Mutations in an antibody Fv at the surface of an SseB C-terminal domain-containing protein

The site considered here poses a mixed chemical problem. A β-strand offers backbone polar groups that need hydrogen-bonding partners, its side chains alternate between hydrophobic and charged, and the neighbouring helices and loops add aromatic, polar and basic residues. A binder must cover the hydrophobic parts without leaving charges unpaired. The target was the enhanced serine sensitivity protein SseB C-terminal domain-containing protein from Enterococcus, and the binder was an antibody Fv with a heavy chain (HC) and a light chain (LC). Nothing was tested at the bench: the structures and all effects on binding are model predictions. Residues are numbered sequentially along each chain.

Target sequence: MSIGIPREYPEFFVDKCKKIFKKETKINKAFLLQMVRKNLQKSYLLVIDSKDEDQILPYVSISNKVQKYLGKEDILDIISLNSDFGRNVTKEYNPFYEK

Starting binder sequence: VH: QVQLVQSGAEVKKPGSSVKVSCKASGGSIEDYAYSWVRQAPGQGLEWMGWIFLLYEMENYAQKFQGRVIITADESSNTAYMELNSLKSEDTAVYYCAKGLGPDRVLVVGEDTGILDIWGQGTMVTVSS VL: DIVLTQTPLSLPVSLGDQASISCRSSQSLVDSDGDNFLHWYLQKPGQSPKLLIYKASNRFSGVPDRFSGSGSGTDFTLKISRVEAEDLGVYFCSQIVRYATPTFGAGTKLELK

The two are predicted to dock like this:
């Protein structure tokens, strides 16, 4: 499995995410990566840092707002930056959104 | 479609351990969260924990913290649940279940608790 | 932990009856967009549970339209418009608002009179 910046960067999706996240007072940072699995399946990985004492957001609310800006066959995974995996995969990259 | 086949029934003595397997087919064990849920005879459902191998994440219910180990092996496409220091109240059917997978979106943590595919269950009997 | 309280615990019916099952939560299960993180499962006799309804009102694939879920916040209802023999079993509600600890209701047994 490989993870990195998408080769075909989804500028429209990212621009919509920026506008949506600006309204969300709890979101501090967001990163966009792409995963390519062993079976060559691709998915976008959205890594979100939030200002929440229990480090849990209803990310489903976020997904409902942004998924329509991706193609019908695009897959989106959403994880917390406050995880070992989230921290490890983002440490070499800049967020596309920072409050 | 993912299918889950669990290992066979087990009879154990108090103080011992059990390891139940859950083999996936029709999908990769890596690509979904897998929960373990138990049901004591005539009782309701009790969530024990989950693993999401792709993200190297696992989480355990507080009640089981320190006694349960949930693992997964990509090469055999199998998830495992090991319960240690068995007591008679651990007598139950143990289910593995797949979290709702993304056709389009997966929110790790929230969607991983919506269990769409269940194994057949494994009876573990703990008796003196 | 969020406690889910189901009523009734046993619901005797005749085939063709309408059935209604309640699930109440100790805490609100609604998010900022109004989505409710309450799910329903059916466990038929001798079988593992199966997902029926997710997020209060969304029928899972292959679930007949005689099943409907409703409710918001702390009060949720599962309705069966016309009970069929294959609908008999135990119905559980479940919540996952906080990703660390899903919980289940105690179950409602739908059985023939």
């Amino acid at each position: 499995m490989s993870i990195g910046i998408p080769r075909e960067y989804p500028e429209f999706f990212v621009d919509k995410c920026k506008k949506i996240f600006k309204k969300e007072t709890k979101i501090n940072k967001a990163f966009l990566l792409q995963m390519v699995r062993k079976n060559l399946q691709k998915s976008y990985l959205l890594v979100i840092d939030s200002k929440d004492e229990d480090q849990i957001l209803p990310y489903v609310s976020i997904s409902n707002k942004v998924q329509k800006y991706l193609g019908k066959e695009d897959i989106l995974d959403i994880i917390s930056l406050n995880s070992d995996f989230g921290r490890n995969v983002t440490k070499e990259y800049n967020p596309f959104y920072e409050k | 479609q993912v299918q889950l086949v669990q290992s066979g029934a087990e009879v154990k003595k108090p103080g011992s351990s059990v390891k139940v397997s859950c083999k996936a087919s029709g999908g990769s064990i890596e690509d979904y969260a897998y929960s373990w849920v138990r049901q004591a005879p005539g009782q309701g459902l009790e969530w024990m924990g989950w693993i999401f191998l792709l993200y190297e994440m696992e989480n355990y219910a507080q009640k089981f913290q320190g006694r349960v180990i949930i693992t997964a092996d990509e090469s055999s496409n199998t998830a495992y649940m090991e319960l240690n220091s068995l007591k008679s109240e651990d007598t139950a059917v143990y289910y593995c279940a797949k979290g709702l997978g993304p056709d389009r979106v997966l929110v790790v943590g929230e969607d991983t608790g919506i269990l769409d595919i269940w194994g057949q269950g494994t009876m573990v009997t703990v008796s003196s | 932990d969020i406690v889910l309280t189901q009523t009734p615990l046993s619901l005797p019916v005749s085939l063709g009856d309408q059935a209604s099952i309640s699930c109440r939560s100790s805490q609100s299960l609604v998010d900022s967009d109004g989505d409710n993180f309450l799910h329903w499962y059916l466990q038929k006799p001798g079988q593992s549970p199966k997902l029926l309804i997710y997020k209060a009102s969304n029928r899972f694939s292959g679930v007949p339209d005689r099943f409907s879920g409703s409710g918001s916040g702390t009060d949720f209802t599962l309705k069966i418009s016309r009970v069929e023999a294959e609908d008999l079993g135990v119905y559980f509600c479940s919540q996952i608002v906080r990703y660390a600890t899903p919980t289940f209701g105690a179950g409602t047994k739908l059985e023939l009179k």

In the starting model, HC CDR3 ran along target strand residues Leu76 to Ile79, HC CDR2 covered a hydrophobic patch around Met35 and Phe85, and LC CDR1 lay near the helix containing Ser61 and Asn64. Each mutant below was compared with the best design so far, which at first was the starting binder.

Mutant 1. When HC Asp31Tyr/HC Asp103Asn was introduced into the starting binder, binding to the target was predicted to be weakened. HC Asp31, in CDR1, had formed a salt bridge with target Arg37, whereas HC Asp103, in CDR3, had no steady contact. Neither new side chain was placed reliably by the model. Loss of the negative charge facing Arg37 may have contributed, but the two mutations were not separated. The starting binder was retained.

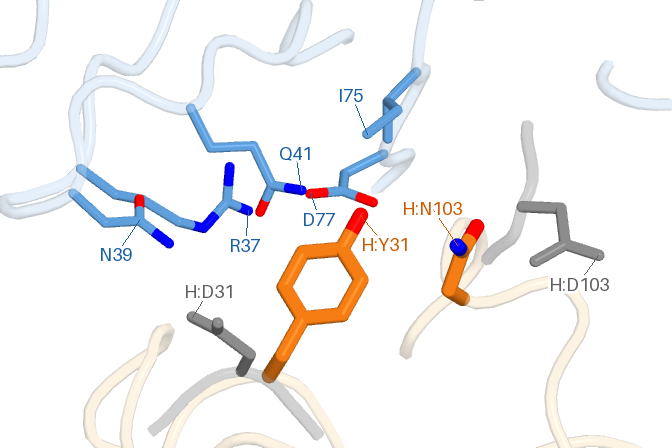
Close-up of HC Asp31Tyr/HC Asp103Asn, with old side chains in gray, new ones in orange, and target residues Arg37, Asn39, Gln41, Ile75 and Asp77 in blue. Each close-up shows one of several predicted models, with close polar atoms joined by dashes; the discussion ignores those that don't recur across predictions.

Mutant 2. With HC Arg104Lys/LC Asp31Asn in place, binding to the target was predicted to be far stronger than for the starting binder. HC Arg104, in CDR3, had made only a backbone-to-backbone hydrogen bond with target Leu76. Lys104 kept it, packed on Leu70, and hydrogen-bonded through its side chain to the backbone of Gly71, Lys72 and Asp74. LC residue 31, in CDR1, touched the target only lightly before and after. The new lysine contacts are a plausible source of the gain, although the pair was not split. This mutant became the best design so far.

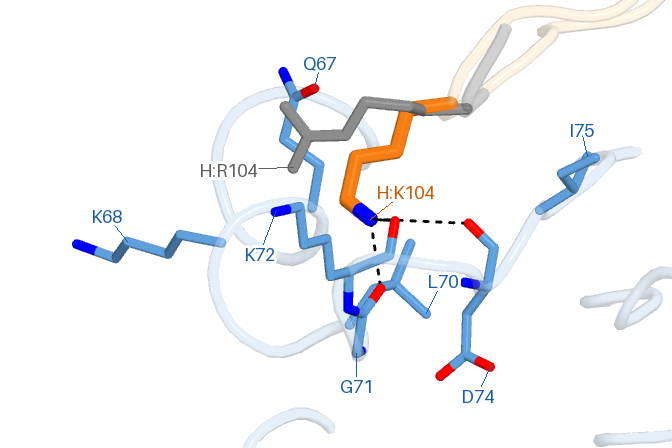
Close-up of HC Arg104Lys with target residues Gln67, Lys68, Leu70, Gly71, Lys72, Asp74 and Ile75.

Mutant 3. When introduced into this binder, HC Pro102Arg/LC Asp35Glu was predicted to improve binding to the target. HC Pro102, in CDR3, had no steady contact; Arg102 packed on target Asp77 and formed a salt bridge with it, despite lying close to the like charge of Arg37. LC Glu35, in CDR1, kept the hydrogen bond of its predecessor to Asn64 but lost packing on Val60. The new charge pair probably helped, though the contribution of each mutation is unknown. Both were carried forward.

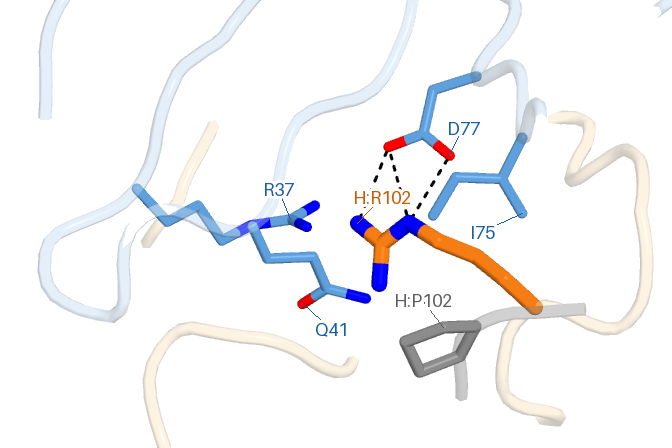
Close-up of HC Pro102Arg with target residues Arg37, Gln41, Ile75 and Asp77.

Mutant 4. Under HC Tyr55Leu/HC Leu106Gly, binding to the target was predicted to be far worse. HC Tyr55, in CDR2, had packed on target Met35, Leu45, Asp77, Ile79 and Phe85 and hydrogen-bonded to Asp77. Leu55 kept only the packing on Met35 and Phe85. In CDR3, Gly106 preserved the backbone hydrogen bonds of HC Leu106 with Leu76 and Ile78 but lost its packing on Asp77. Less side-chain contact at both positions fits the loss, without dividing it between them. The best design so far was unchanged.

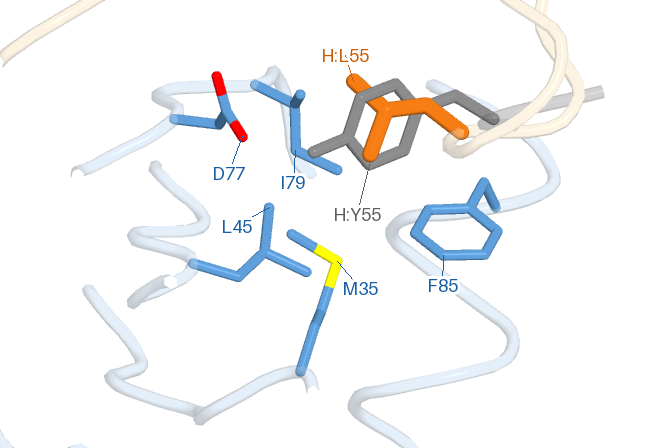
Close-up of HC Tyr55Leu with target residues Met35, Leu45, Asp77, Ile79 and Phe85.

Mutant 5. When HC Tyr55Leu was introduced alone into the best design so far, binding to the target was predicted to be greatly weakened. The contacts changed as they had in the double mutant: packing on Met35 and Phe85 survived, while the hydrogen bond to Asp77 and packing on Leu45, Asp77 and Ile79 disappeared. Leucine is hydrophobic but has neither an aromatic ring nor a hydroxyl group, which probably explains the loss. This single mutation was therefore enough for a large predicted penalty, and it was not kept.

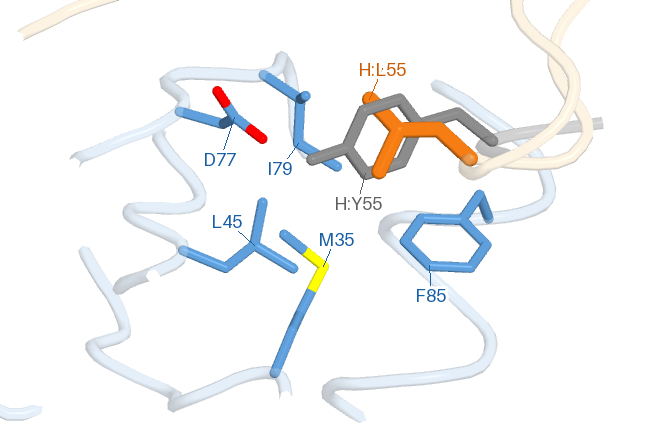
Close-up of the single mutation HC Tyr55Leu with target residues Met35, Leu45, Asp77, Ile79 and Phe85.

Mutant 6. With HC Leu106Lys in place, binding to the target was predicted to be far weaker than for the best design so far. Lys106 kept the backbone hydrogen bonds with target Leu76 and Ile78, but not the packing on Asp77. HC Arg102 also lost its packing on Asp77, while LC Tyr99 gained packing on Asp54. The lysine formed no salt bridge with Asp77, so its charge may have gone uncompensated; these modest contact changes only partly account for so large an effect. Leu106 was retained.

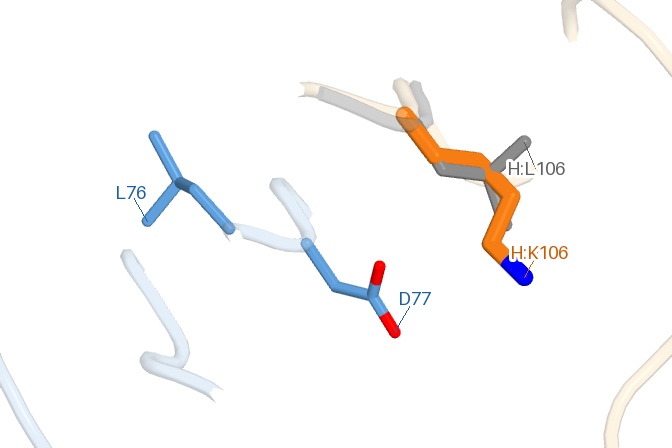
Close-up of HC Leu106Lys with target residues Leu76 and Asp77.

Mutant 7. When introduced into this binder, HC Val108Trp/LC Arg98Gln was predicted to impair binding to the target severely. In HC CDR3, Trp108 preserved both contacts of Val108, the backbone hydrogen bond with Ile78 and packing on Ile79. In LC CDR3, Arg98 had hydrogen-bonded to and packed on Tyr59, whereas Gln98 only grazed Asp54 and Gln55. The lost Tyr59 contacts may have mattered, but an effect of the bulky tryptophan cannot be excluded. Neither mutation was carried forward.

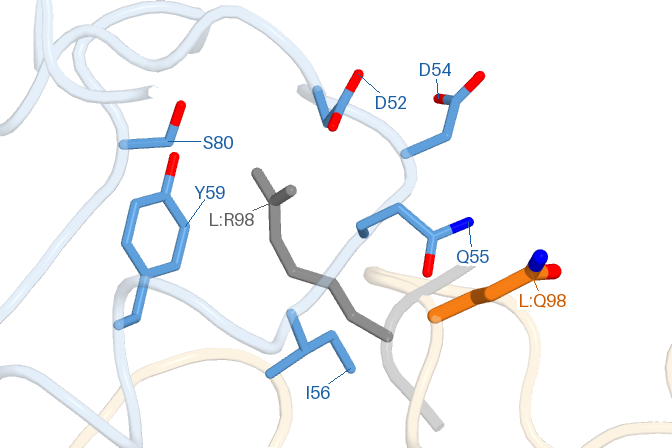
Close-up of LC Arg98Gln with target residues Asp52, Asp54, Gln55, Ile56, Tyr59 and Ser80.

Mutant 8. Under HC Arg102Pro/LC Asn31Asp, which restored the starting residue at both positions, binding to the target was predicted to be far worse. Pro102 lost the salt bridge with Asp77 and barely reached it. LC Asp31 gained packing on Pro58, while LC Glu35 lost its hydrogen bond to Asn64. Removing the positive charge opposite Asp77 is a likely contributor, but the light-chain change came with it. Arg102 and Asn31 stayed in the best design so far.

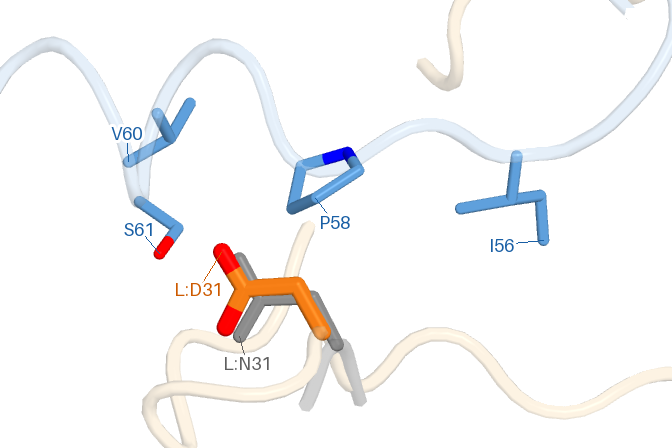
Close-up of LC Asn31Asp with target residues Ile56, Pro58, Val60 and Ser61.

Mutant 9. When LC Leu29Phe was introduced into the best design so far, binding to the target was predicted to be improved. Leu29, in CDR1, had barely touched target Ile56; Phe29 packed on Pro58. HC Glu110 also gained packing on Pro58, and LC Arg98 gained a side-chain hydrogen bond to the backbone of Leu57. The larger aromatic side chain probably covered this loop better. With no accompanying mutation, the gain belongs to Phe29, which was carried forward.

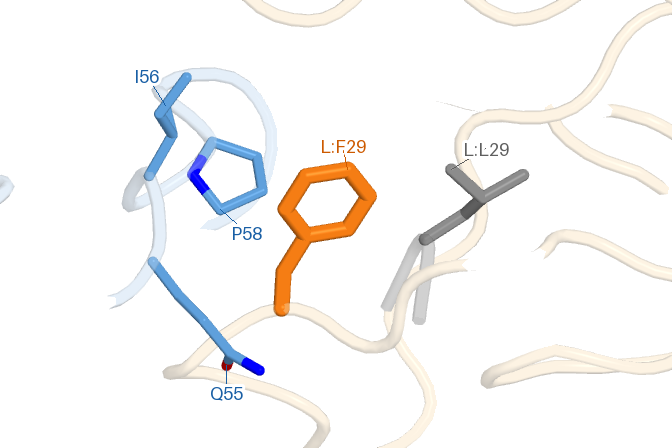
Close-up of LC Leu29Phe, with the old binder laid onto the new pose, and target residues Gln55, Ile56 and Pro58.

Mutant 10. With LC Phe29Leu/LC Arg98Met in place, binding to the target was predicted to be weaker than for the best design so far. Leu29 had no steady contact. Arg98 had by now formed a salt bridge with Asp52, hydrogen bonds to Ser50, Tyr59 and the backbone of Leu57, and packing on Ile56 and Tyr59; Met98 retained only the packing on Tyr59. Methionine cannot replace the charge, which may have added to the cost of losing Phe29. Both original residues were kept.

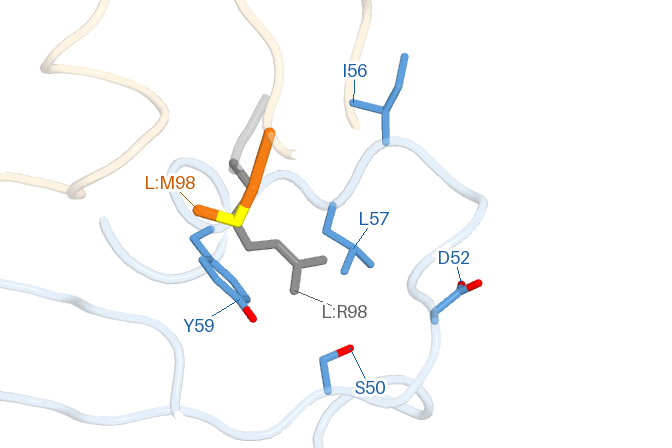
Close-up of LC Arg98Met with target residues Ser50, Asp52, Ile56, Leu57 and Tyr59.

Mutant 11. When introduced into this binder, HC Asp31Lys/HC Tyr55Arg was predicted to impair binding to the target severely. Lys31 lost the salt bridge with Arg37. Arg55 formed one with Asp77 but lay near the like charge of Arg37 and lost the packing on Met35, Leu45, Ile79 and Phe85. The binder also shifted in its predicted pose. A salt bridge apparently did not compensate for the lost hydrophobic cover, although the share of each mutation is unresolved. The best design so far stood.

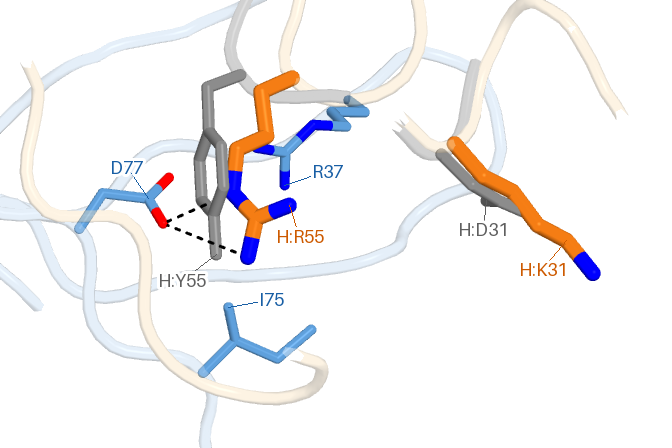
Close-up of HC Asp31Lys/HC Tyr55Arg, with the old binder laid onto the new pose, and target residues Arg37, Ile75 and Asp77.

Mutant 12. Under HC Arg102Glu/HC Leu106Met, binding to the target was predicted to be far worse. Glu102 made no steady contact, losing the salt bridge with Asp77 and packing on Ile75 and Asp77. Met106 kept the backbone hydrogen bonds but not the packing on Asp77. HC Glu110 also lost contacts with Pro58 and Tyr59. A negative charge cannot pair with Asp77, a probable part of the loss, but the mutations were not separated. Neither was retained.

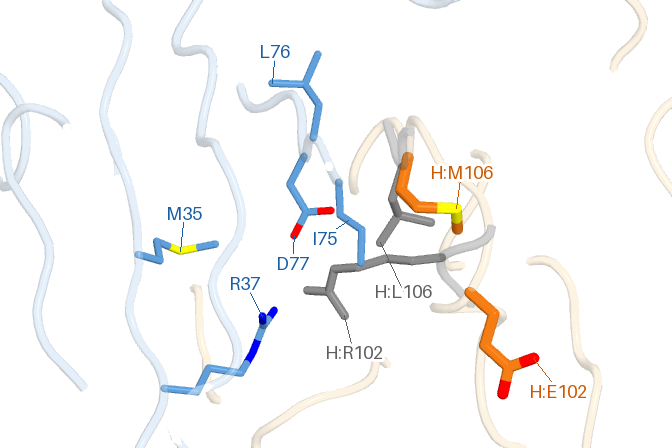
Close-up of HC Arg102Glu/HC Leu106Met with target residues Met35, Arg37, Ile75, Leu76 and Asp77.

Mutant 13. When HC Leu54Lys was introduced into the best design so far, binding to the target was predicted to be weakened. Lys54, in CDR2, kept the packing of Leu54 on target Met1 and gained a salt bridge with Asp77, but it lay near Arg37. HC Arg102 lost its packing on Asp77. Because Arg102 already paired with Asp77, a second positive charge there may have brought more repulsion than benefit. Leu54 was retained.

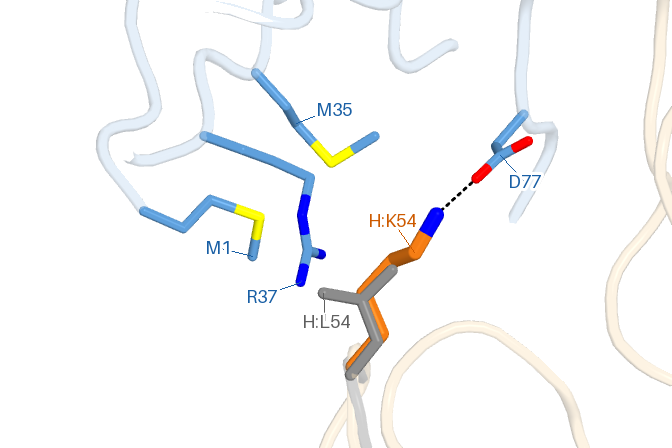
Close-up of HC Leu54Lys with target residues Met1, Met35, Arg37 and Asp77.

Mutant 14. With LC Phe29Trp/LC Arg98Tyr in place, binding to the target was predicted to be about the same as for the best design so far. Trp29 exchanged packing on Pro58 for packing on Gln55 and Leu57. Tyr98 packed on Gln55 but lost the salt bridge and hydrogen bonds of Arg98. New backbone hydrogen bonds joined LC Val97 to Ile56 and LC Tyr99 to Asp54. These gains may have offset the losses. The existing design was kept.

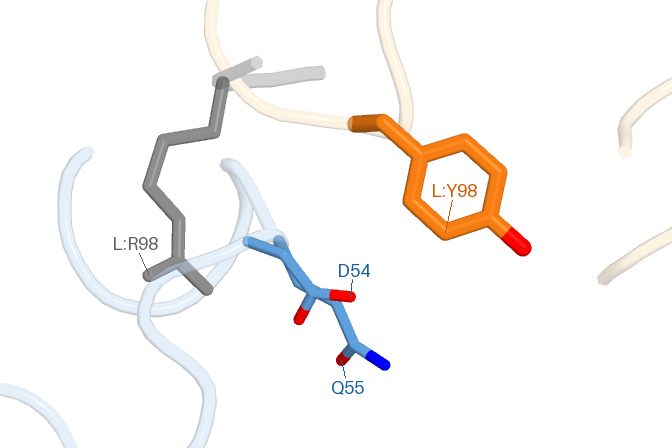
Close-up of LC Arg98Tyr, with the old binder laid onto the new pose, and target residues Asp54 and Gln55.

Mutant 15. When introduced into this binder, HC Tyr55Glu was predicted to impair binding to the target severely. Glu55 barely touched Met1 and Arg37, and all the contacts of Tyr55 were lost. The pose shifted, and LC Arg98 lost its salt bridge with Asp52. A negatively charged side chain is poorly suited to a hydrophobic patch beside Asp77, which probably explains the result. Tyr55 was retained.

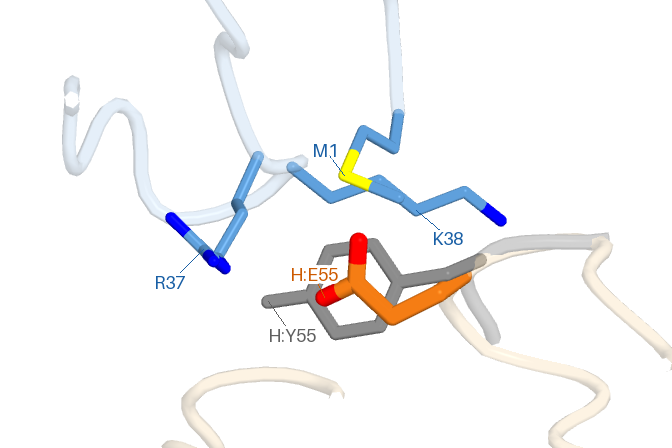
Close-up of HC Tyr55Glu, with the old binder laid onto the new pose, and target residues Met1, Arg37 and Lys38.

Mutant 16. Under HC Tyr55Pro/HC Glu110Lys, binding to the target was predicted to be far worse. Pro55 still packed on Met35, Asp77, Ile79 and Phe85, but lost Leu45 and the hydrogen bond to Asp77. In CDR3, Lys110 packed on Ile56 and Val60, without the side-chain hydrogen bonds of Glu110 to the backbone of Tyr59 and Val60. The pose shifted and the HC Asp31 salt bridge with Arg37 disappeared. Lost polar contacts at both positions may have contributed, in unknown proportion. Neither mutation was kept.

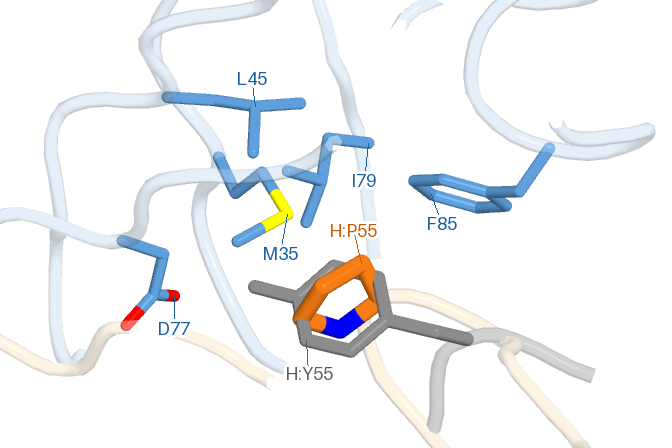
Close-up of HC Tyr55Pro with target residues Met35, Leu45, Asp77, Ile79 and Phe85.

The best design overall was mutant 9, which carried HC Pro102Arg, HC Arg104Lys, LC Leu29Phe, LC Asp31Asn and LC Asp35Glu. Its predicted binding was far stronger than that of the starting binder.

Final binder sequence: VH: QVQLVQSGAEVKKPGSSVKVSCKASGGSIEDYAYSWVRQAPGQGLEWMGWIFLLYEMENYAQKFQGRVIITADESSNTAYMELNSLKSEDTAVYYCAKGLGRDKVLVVGEDTGILDIWGQGTMVTVSS VL: DIVLTQTPLSLPVSLGDQASISCRSSQSFVNSDGENFLHWYLQKPGQSPKLLIYKASNRFSGVPDRFSGSGSGTDFTLKISRVEAEDLGVYFCSQIVRYATPTFGAGTKLELK

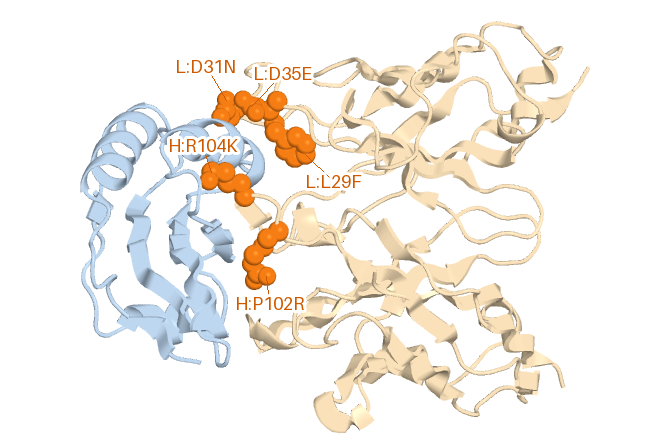
The whole final complex, with the target in pale blue, the binder in pale orange, and side chains that differ from the start as orange spheres.

For this target, the predictions favor a tyrosine at HC 55, where it joins hydrophobic packing to a hydrogen bond with Asp77. Leucine and glutamate each failed there alone, and arginine and proline failed in pairs. They also favor a hydrophobic leucine at HC 106: lysine alone was heavily penalized, and glycine and methionine also fared badly, but alongside other mutations. At HC 54, leucine was preferred to lysine.

Charge should be placed sparingly. Arginine at HC 102 suits Asp77, and lysine at HC 104 suits the backbone of the Gly71 to Asp74 loop, though both arrived with light-chain changes. An acidic residue at HC 31 to face Arg37, and glutamate at HC 110, look worth keeping, on evidence from paired mutations only.

On the light chain, an aromatic residue at position 29 is favored over leucine to cover the loop around Pro58. Arginine at position 98 makes many contacts, yet tyrosine was tolerated when tryptophan occupied position 29. What to avoid, above all, is giving up the Tyr55 contacts for a new charge, or adding positive charge near Arg37.